Nanobody variants against a Streptomyces CBS domain-containing protein

The target is a CBS domain-containing protein from Streptomyces, possibly a single domain of it. The modelled site centers on a helix rich in small and hydrophobic residues, with charged side chains around it.

Target sequence: MRVNDDMTVEVALAVMAGARVEYLTVCDGDEESTGSVSLVRLAGLRDSAAYTDRVQLRDLLDGGVLASSH

Starting nanobody (VHH): QVQLQESGGGLVQPGGSLRLSCAASGFTVSDAIVYWVRQAPGEGREWVSVISHDESKKYYADSVKGRFTIARDNVKNTLYLLMDSLKSDDTAVYYCAAGLREGNHYSDDQHWGQGTQVTVSS

Modelled complex:
């Protein structure tokens, strides 16, 4: 299932639960895949001290600070 | 008691338009992530559109981007999906759904409506 990388982790978790999927393919604004994220990874990140409801999927895939701290 | 009730589905010709409504009760739509999912016969559920709790972000599946618009009316406590340029591939049962907040995150329990049929056929 494909989503834009500006989607927040909070929204992605809700969508994955609703669609009953375990993985999302993340795409940039040019519809190119930049990676994938798993339900397990996003749920684990939600429990971290650095998590906020504004964290976006691009923050995890572009080598952002949260990608190294989970 | 949390309830979601979809309406506005029907039979439409290709290129036509529909507006789906989802009336919510038992919770406030601005306190939840509310979204649309669809399921065509013999297929899995497909995510269609989602709106963030503060309406700052609206997301669409690639298959509907540019044709569908999600909207929310906090006064009527209702979620909408405005569907334009409909195609036969849009034929499905459309469900609205909500993930409510519990504490600092959304609950794993999702609440679903009963669905409304959209049929696009010439």
């Amino acid at each position: 299932m494909r989503v834009n990388d500006d989607m927040t982790v909070e929204v992605a978790l809700a969508v994955m639960a609703g669609a009953r999927v375990e993985y999302l393919t993340v795409c940039d604004g040019d519809e190119e895949s930049t990676g994938s994220v798993s339900l397990v990874r996003l749920a684990g990140l939600r429990d971290s001290a650095a998590y906020t409801d504004r964290v976006q999927l691009r923050d995890l895939l572009d080598g952002g600070v949260l990608a190294s701290s989970h | 008691q949390v309830q979601l009730q979809e309406s506005g589905g029907g039979l439409v010709q290709p290129g036509g338009s529909l507006r789906l409504s989802c009336a919510a009760s038992g919770f406030t739509v601005s306190d939840a992530i509310v979204y649309w999912v669809r399921q065509a016969p013999g297929e899995g559920r497909e995510w269609v559109s989602v709106i963030s709790h503060d309406e700052s972000k609206k997301y669409y599946a690639d298959s509907v981007k540019g044709r569908f618009t999600i909207a929310r009316d906090n006064v009527k406590n209702t979620l909408y999906l405005l569907m334009d340029s409909l195609k036969s591939d849009d034929t499905a049962v459309y469900y609205c759904a909500a993930g409510l907040r519990e504490g600092n995150h959304y609950s794993d329990d999702q609440h679903w409506g009963q669905g409304t049929q959209v049929t696009v056929s010439s």

Numbering is sequential along each chain and follows no antibody scheme. All structures and outcomes here express how a prediction model sees the interface, and none is a laboratory measurement.

At the start, binder I33, Y35, W47 and V50 cover the helix face formed by target E10, V11, A14, V15 and G18. Binder D62, R101 and D108 form salt bridges with target R2, E10 and R46, respectively. Each mutant is made from, and compared with, the best design so far, called the incumbent. All mutations are in the binder.

R101K, in CDR3, leaves predicted affinity about the same. Arginine pairs with target E10, whereas lysine pairs with target D53. Trading one salt bridge for another appears to be an even exchange, and the starting design remains the incumbent.

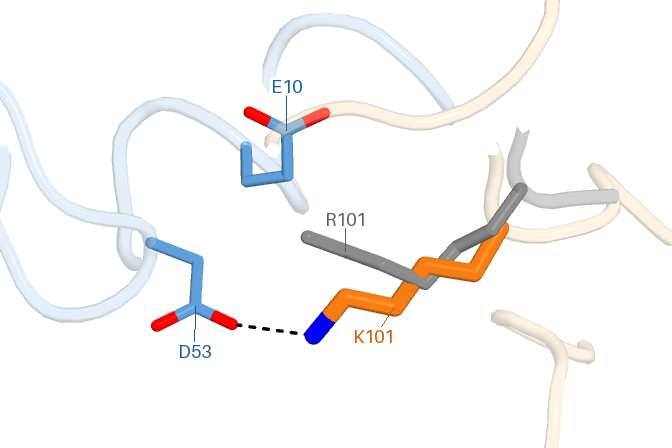
R101K, with the old side chain in gray, the new one in orange, and target E10 and D53 in blue. These views use one predicted model apiece and draw its polar contacts as dashes; the text follows the consensus of the predictions, so the two can differ.

V50M, in CDR2, is disfavored by the calculation. Valine rests against target V11 and V15, but the methionine mutant cannot be placed reliably. A longer side chain may crowd the helix, though there are no dependable contacts to confirm this.

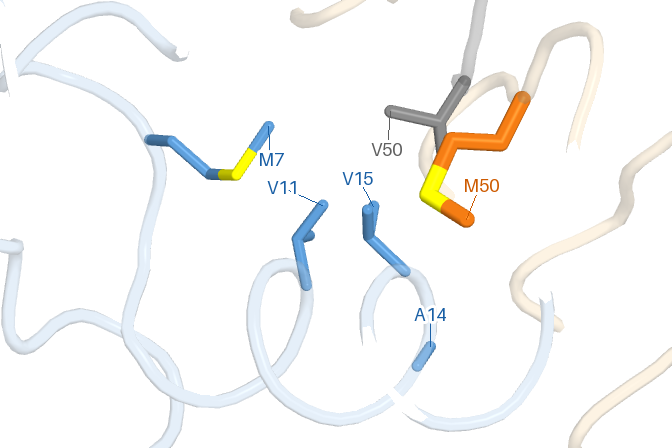
V50M with target M7, V11, A14 and V15.

I33M, in CDR1, comes out level with the incumbent. Isoleucine touches target E10, V11 and A14, and methionine keeps V11 and A14. Binder R101 loses its salt bridge to target E10, while binder Y106 gains a backbone hydrogen bond to it. A flexible hydrophobic residue of similar size seems acceptable here.

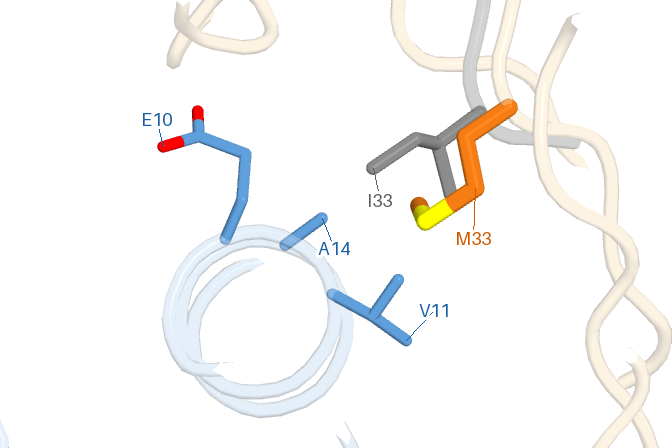
I33M beside target E10, V11 and A14.

With R101F, predicted affinity is essentially unchanged. The salt bridge to target E10 disappears and the ring lies against target D53, which suggests that this position does not need a positive charge.

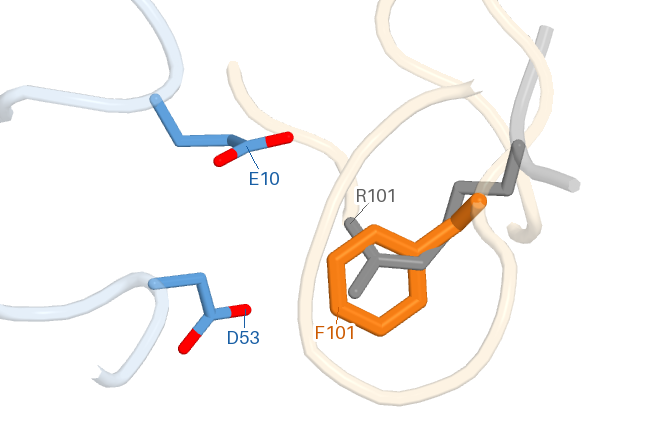
R101F with target E10 and D53.

Q110I, in CDR3, is neither favored nor disfavored by the calculation. Both side chains lean on target A17, and binder Y35 adds a contact with target V15. Making this spot more hydrophobic brings no evident benefit.

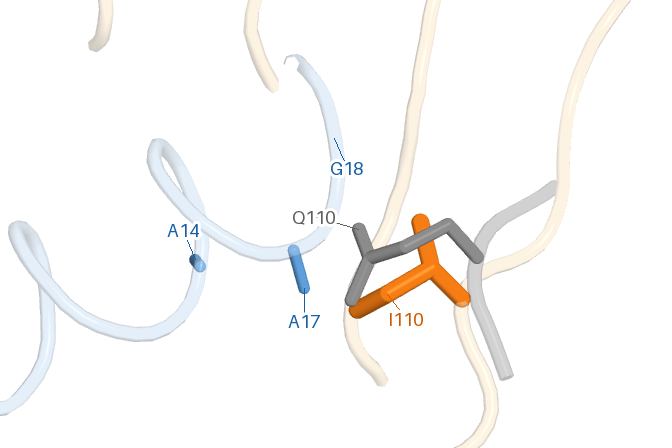
Q110I near target A14, A17 and G18.

H105V, also in CDR3, leaves the modelled interaction about as strong as before. Histidine lies against target R46, which the shorter valine only grazes, and binder Y106 loses its hydrogen bond to target E10. Neither contact appears decisive.

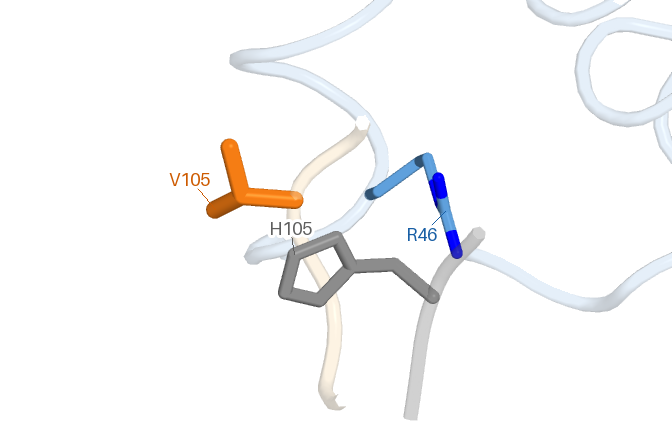
H105V and target R46, with the old binder laid onto the new pose.

V50W lowers predicted affinity. Valine's fit against target V11 and V15 gives way to a complex with no trustworthy arrangement. As with methionine, excess bulk is a plausible cause, but only an inferred one.

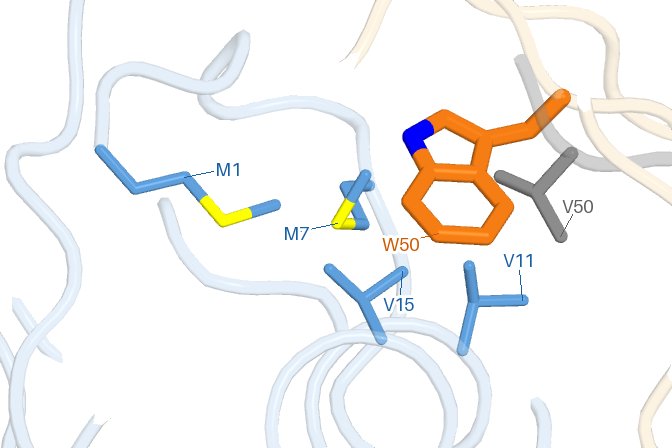
V50W with target M1, M7, V11 and V15.

K57T, in CDR2, ties with the incumbent in the prediction. Lysine only brushes target D6 and Q56, and threonine makes no consistent contact, so there is probably little to lose in this background.

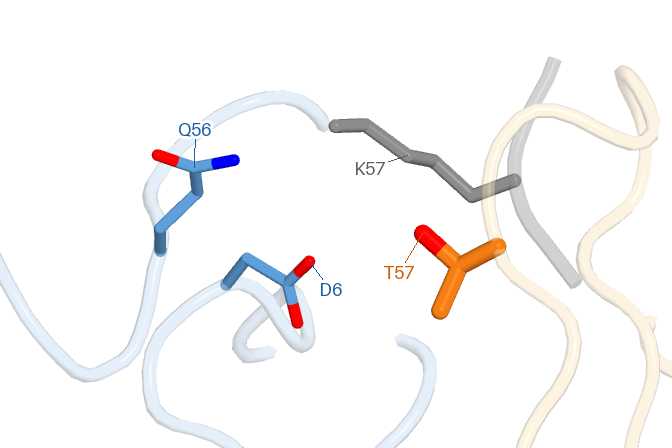
K57T near target D6 and Q56.

H105E makes no appreciable difference to predicted affinity. Glutamate could in principle pair with target R46, but it hardly reaches the residue on which histidine rests. Elsewhere gains and losses may cancel: binder Y106, for example, picks up target L13 and R46 but gives up its hydrogen bond to target E10. The starting design is still the incumbent.

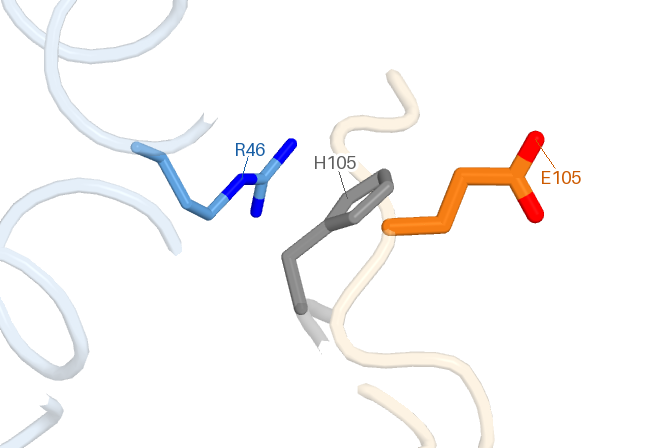
H105E and target R46, with the old binder superimposed on the new pose.

With G99A, in CDR3, the modelled interaction gets much stronger. Glycine has no stable contact, and the added methyl group just reaches target A14. Around it, binder Y35 gains target V15, binder R45 hydrogen bonds to the backbone of target G18, and binder Y59 adds a hydrogen bond to target D6. Some contacts go, including the salt bridge from binder R101 to target E10. So light a touch hardly explains so large a gain, and alanine may also stiffen the base of CDR3 and help its neighbors settle onto the helix. G99A is carried forward.

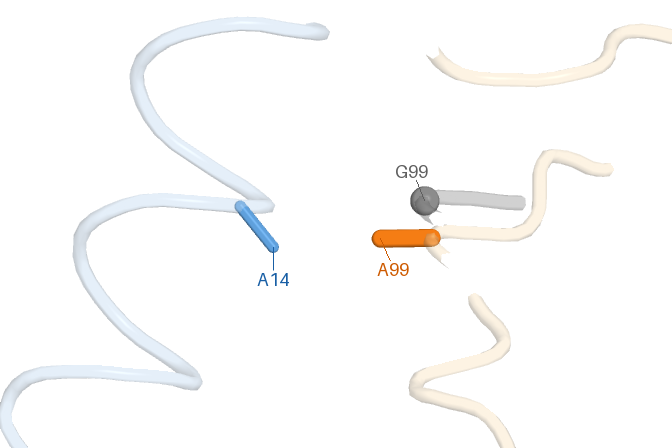
G99A beside target A14.

D54K, in CDR2, increases predicted affinity. Aspartate makes no lasting contact, while lysine lightly touches target D53 and R54. No salt bridge appears, so the gain may come from removing a negative charge near target D53, or from the longer reach. The incumbent becomes D54K/G99A.

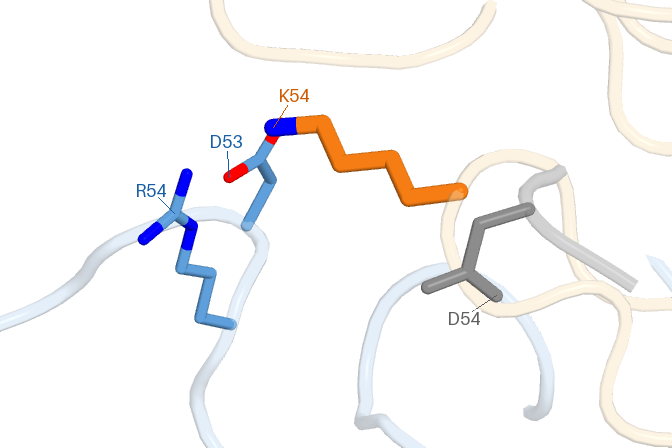
D54K with target D53 and R54.

A99Y comes out far behind in the prediction. Where alanine skims target A14, tyrosine presses on both E10 and A14. Binder R101 now meets target R46, hydrogen bonding to its backbone but bringing like charges together. Binder Y35, R45 and W47 lose their contacts with target V15, G18 and V3, respectively. The likely reading is that this space holds a methyl group, while a ring disturbs the surrounding fit.

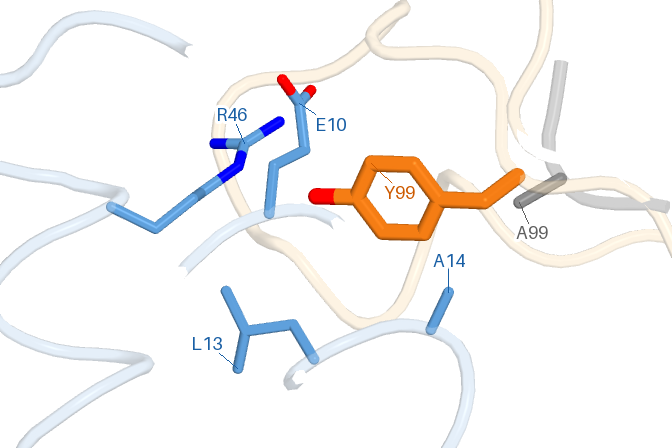
A99Y among target E10, L13, A14 and R46.

With R101P, the modelled interaction gets weaker. In the incumbent, arginine now forms a salt bridge with target D53, and proline has no regular partner. Since phenylalanine is tolerated here in the starting background, lost charge may not be the whole cause, and proline's constrained backbone may distort CDR3.

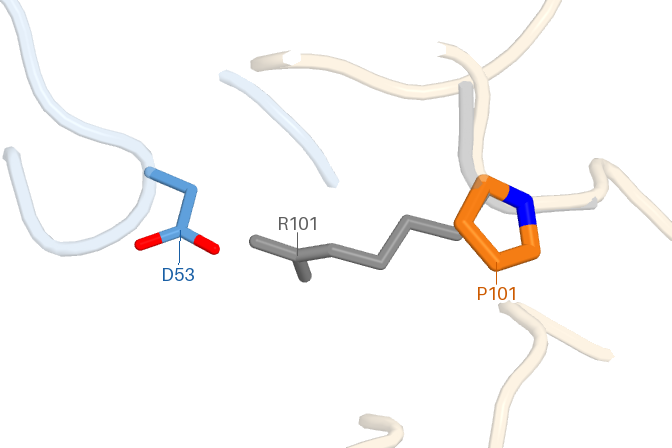
R101P near target D53.

N104R, in CDR3, holds predicted affinity steady. Asparagine has a marginal contact with target D53, while arginine hydrogen bonds to the backbone of target Y51. The cost of ordering a long side chain may offset that bond, and the mutation is not kept.

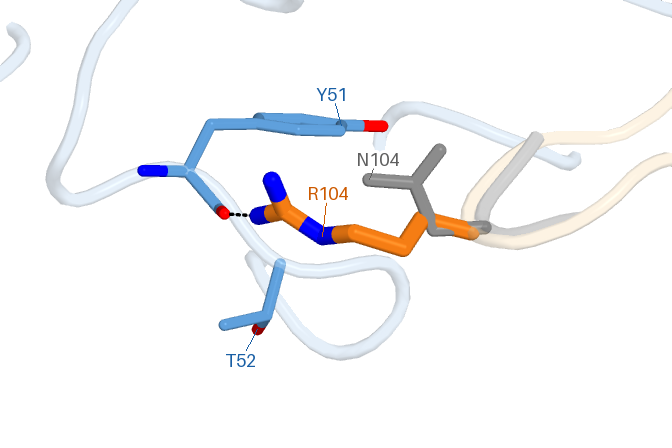
N104R with target Y51 and T52.

K54F is favored by the calculation. In place of lysine's glancing contacts with target D53 and R54, the ring packs against target T8 and R54. Neighboring binder H53 also engages, resting on target T8 and D53 and hydrogen bonding to the latter's backbone. An uncharged ring coming out ahead of lysine suggests that packing matters more here than positive charge. The incumbent is now D54F/G99A, relative to the start.

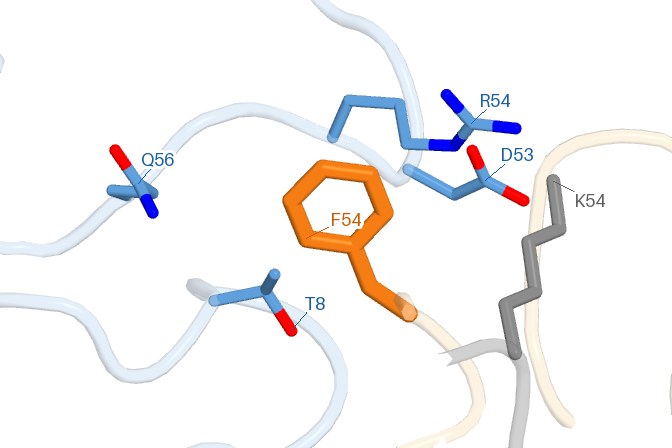
K54F among target T8, D53, R54 and Q56.

For S52T, in CDR2, predicted affinity is lower. Serine sits lightly by target T8 and V11. Threonine packs more firmly on V11, but binder H53 loses its hold on target T8 and D53, including the hydrogen bond. The extra methyl group probably nudges the loop out of position.

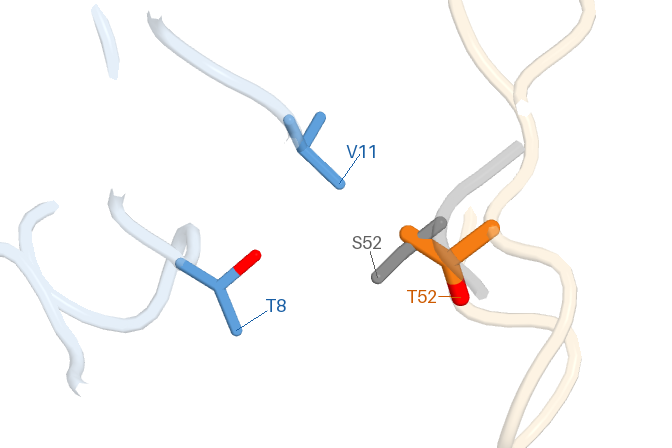
S52T beside target T8 and V11.

H53Q, in CDR2, comes out about even in the prediction. Histidine's packing and hydrogen bond give way to faint contacts with target T8, E10, V11 and D53, while binder F54 exchanges target T8 for D53. The ring may compensate, or the histidine contacts may count for little, in which case their loss alone does not explain S52T. Histidine stays.

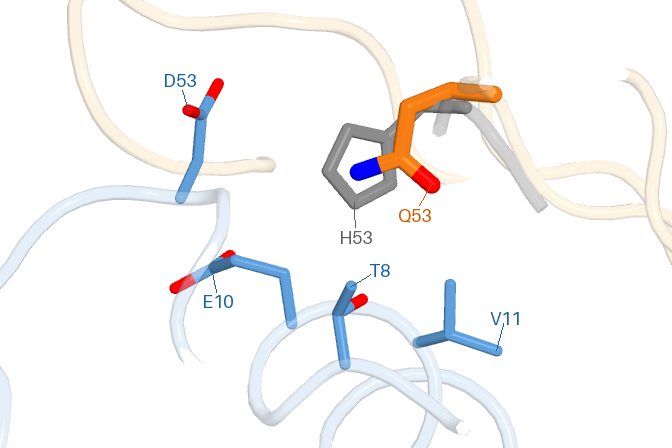
H53Q with target T8, E10, V11 and D53.

V50F sharply decreases predicted affinity. Phenylalanine keeps target V15 but leaves V11 for M1 and M7. The binder shifts on the helix, with its I33 losing target E10 and A14 and its Y35 no longer packing against target A14. Together with the methionine and tryptophan mutants, this points to a space too tight for a large side chain.

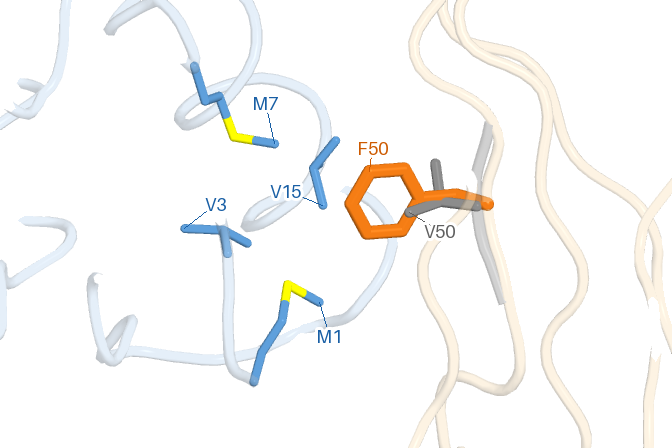
V50F with target M1, V3, M7 and V15, the old binder overlaid on the new pose.

I33W is strongly disfavored by the calculation. Isoleucine fits against target E10, V11 and A14, whereas the tryptophan mutant yields no convincing binding geometry. Given that methionine is tolerated, the broad, rigid ring is presumably too large.

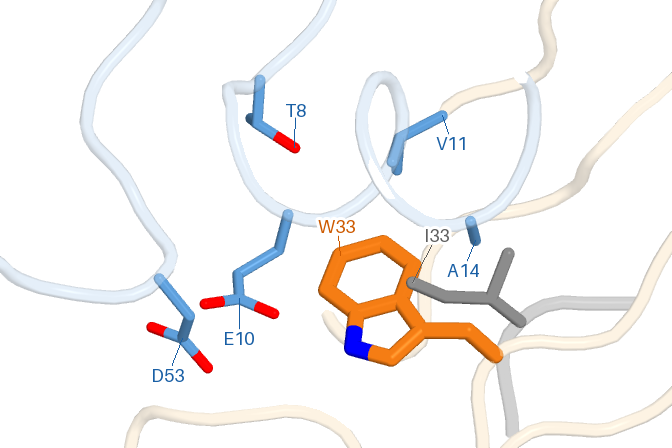
I33W with target T8, E10, V11, A14 and D53.

The best design overall is D54F/G99A. It comes out far ahead of the start in the prediction, and its interface is modelled with moderate confidence.

Final sequence: QVQLQESGGGLVQPGGSLRLSCAASGFTVSDAIVYWVRQAPGEGREWVSVISHFESKKYYADSVKGRFTIARDNVKNTLYLLMDSLKSDDTAVYYCAAALREGNHYSDDQHWGQGTQVTVSS

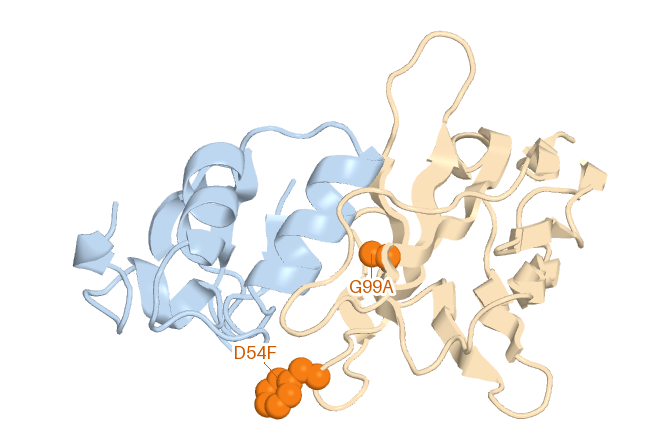
The final complex, with the target in pale blue, the binder in pale orange, and the side chains changed by D54F/G99A as orange spheres.

Against this target, the predictions favor compact side chains facing the helix around target V11, A14 and V15: alanine at binder position 99, valine at 50, a medium hydrophobic residue at 33, and serine over threonine at 52. At binder position 54 they favor an aromatic ring against target T8 and R54, with phenylalanine ahead of lysine and lysine ahead of aspartate. Binder Y35, W47, Y59, Y106 and W112 supply further packing in the final model, and binder K57, D62 and D108 form salt bridges with target D6, R2 and R46. Of these, only K57 is varied, with no clear effect in the starting background.

The calculation is largely indifferent to the substitutions tried at binder positions 53, 104, 105 and 110, and to lysine or phenylalanine at 101. It disfavors proline at 101, methionine or an aromatic residue at 50, and large rings at 33 or 99, where added bulk seems to spoil the close fit against the helix.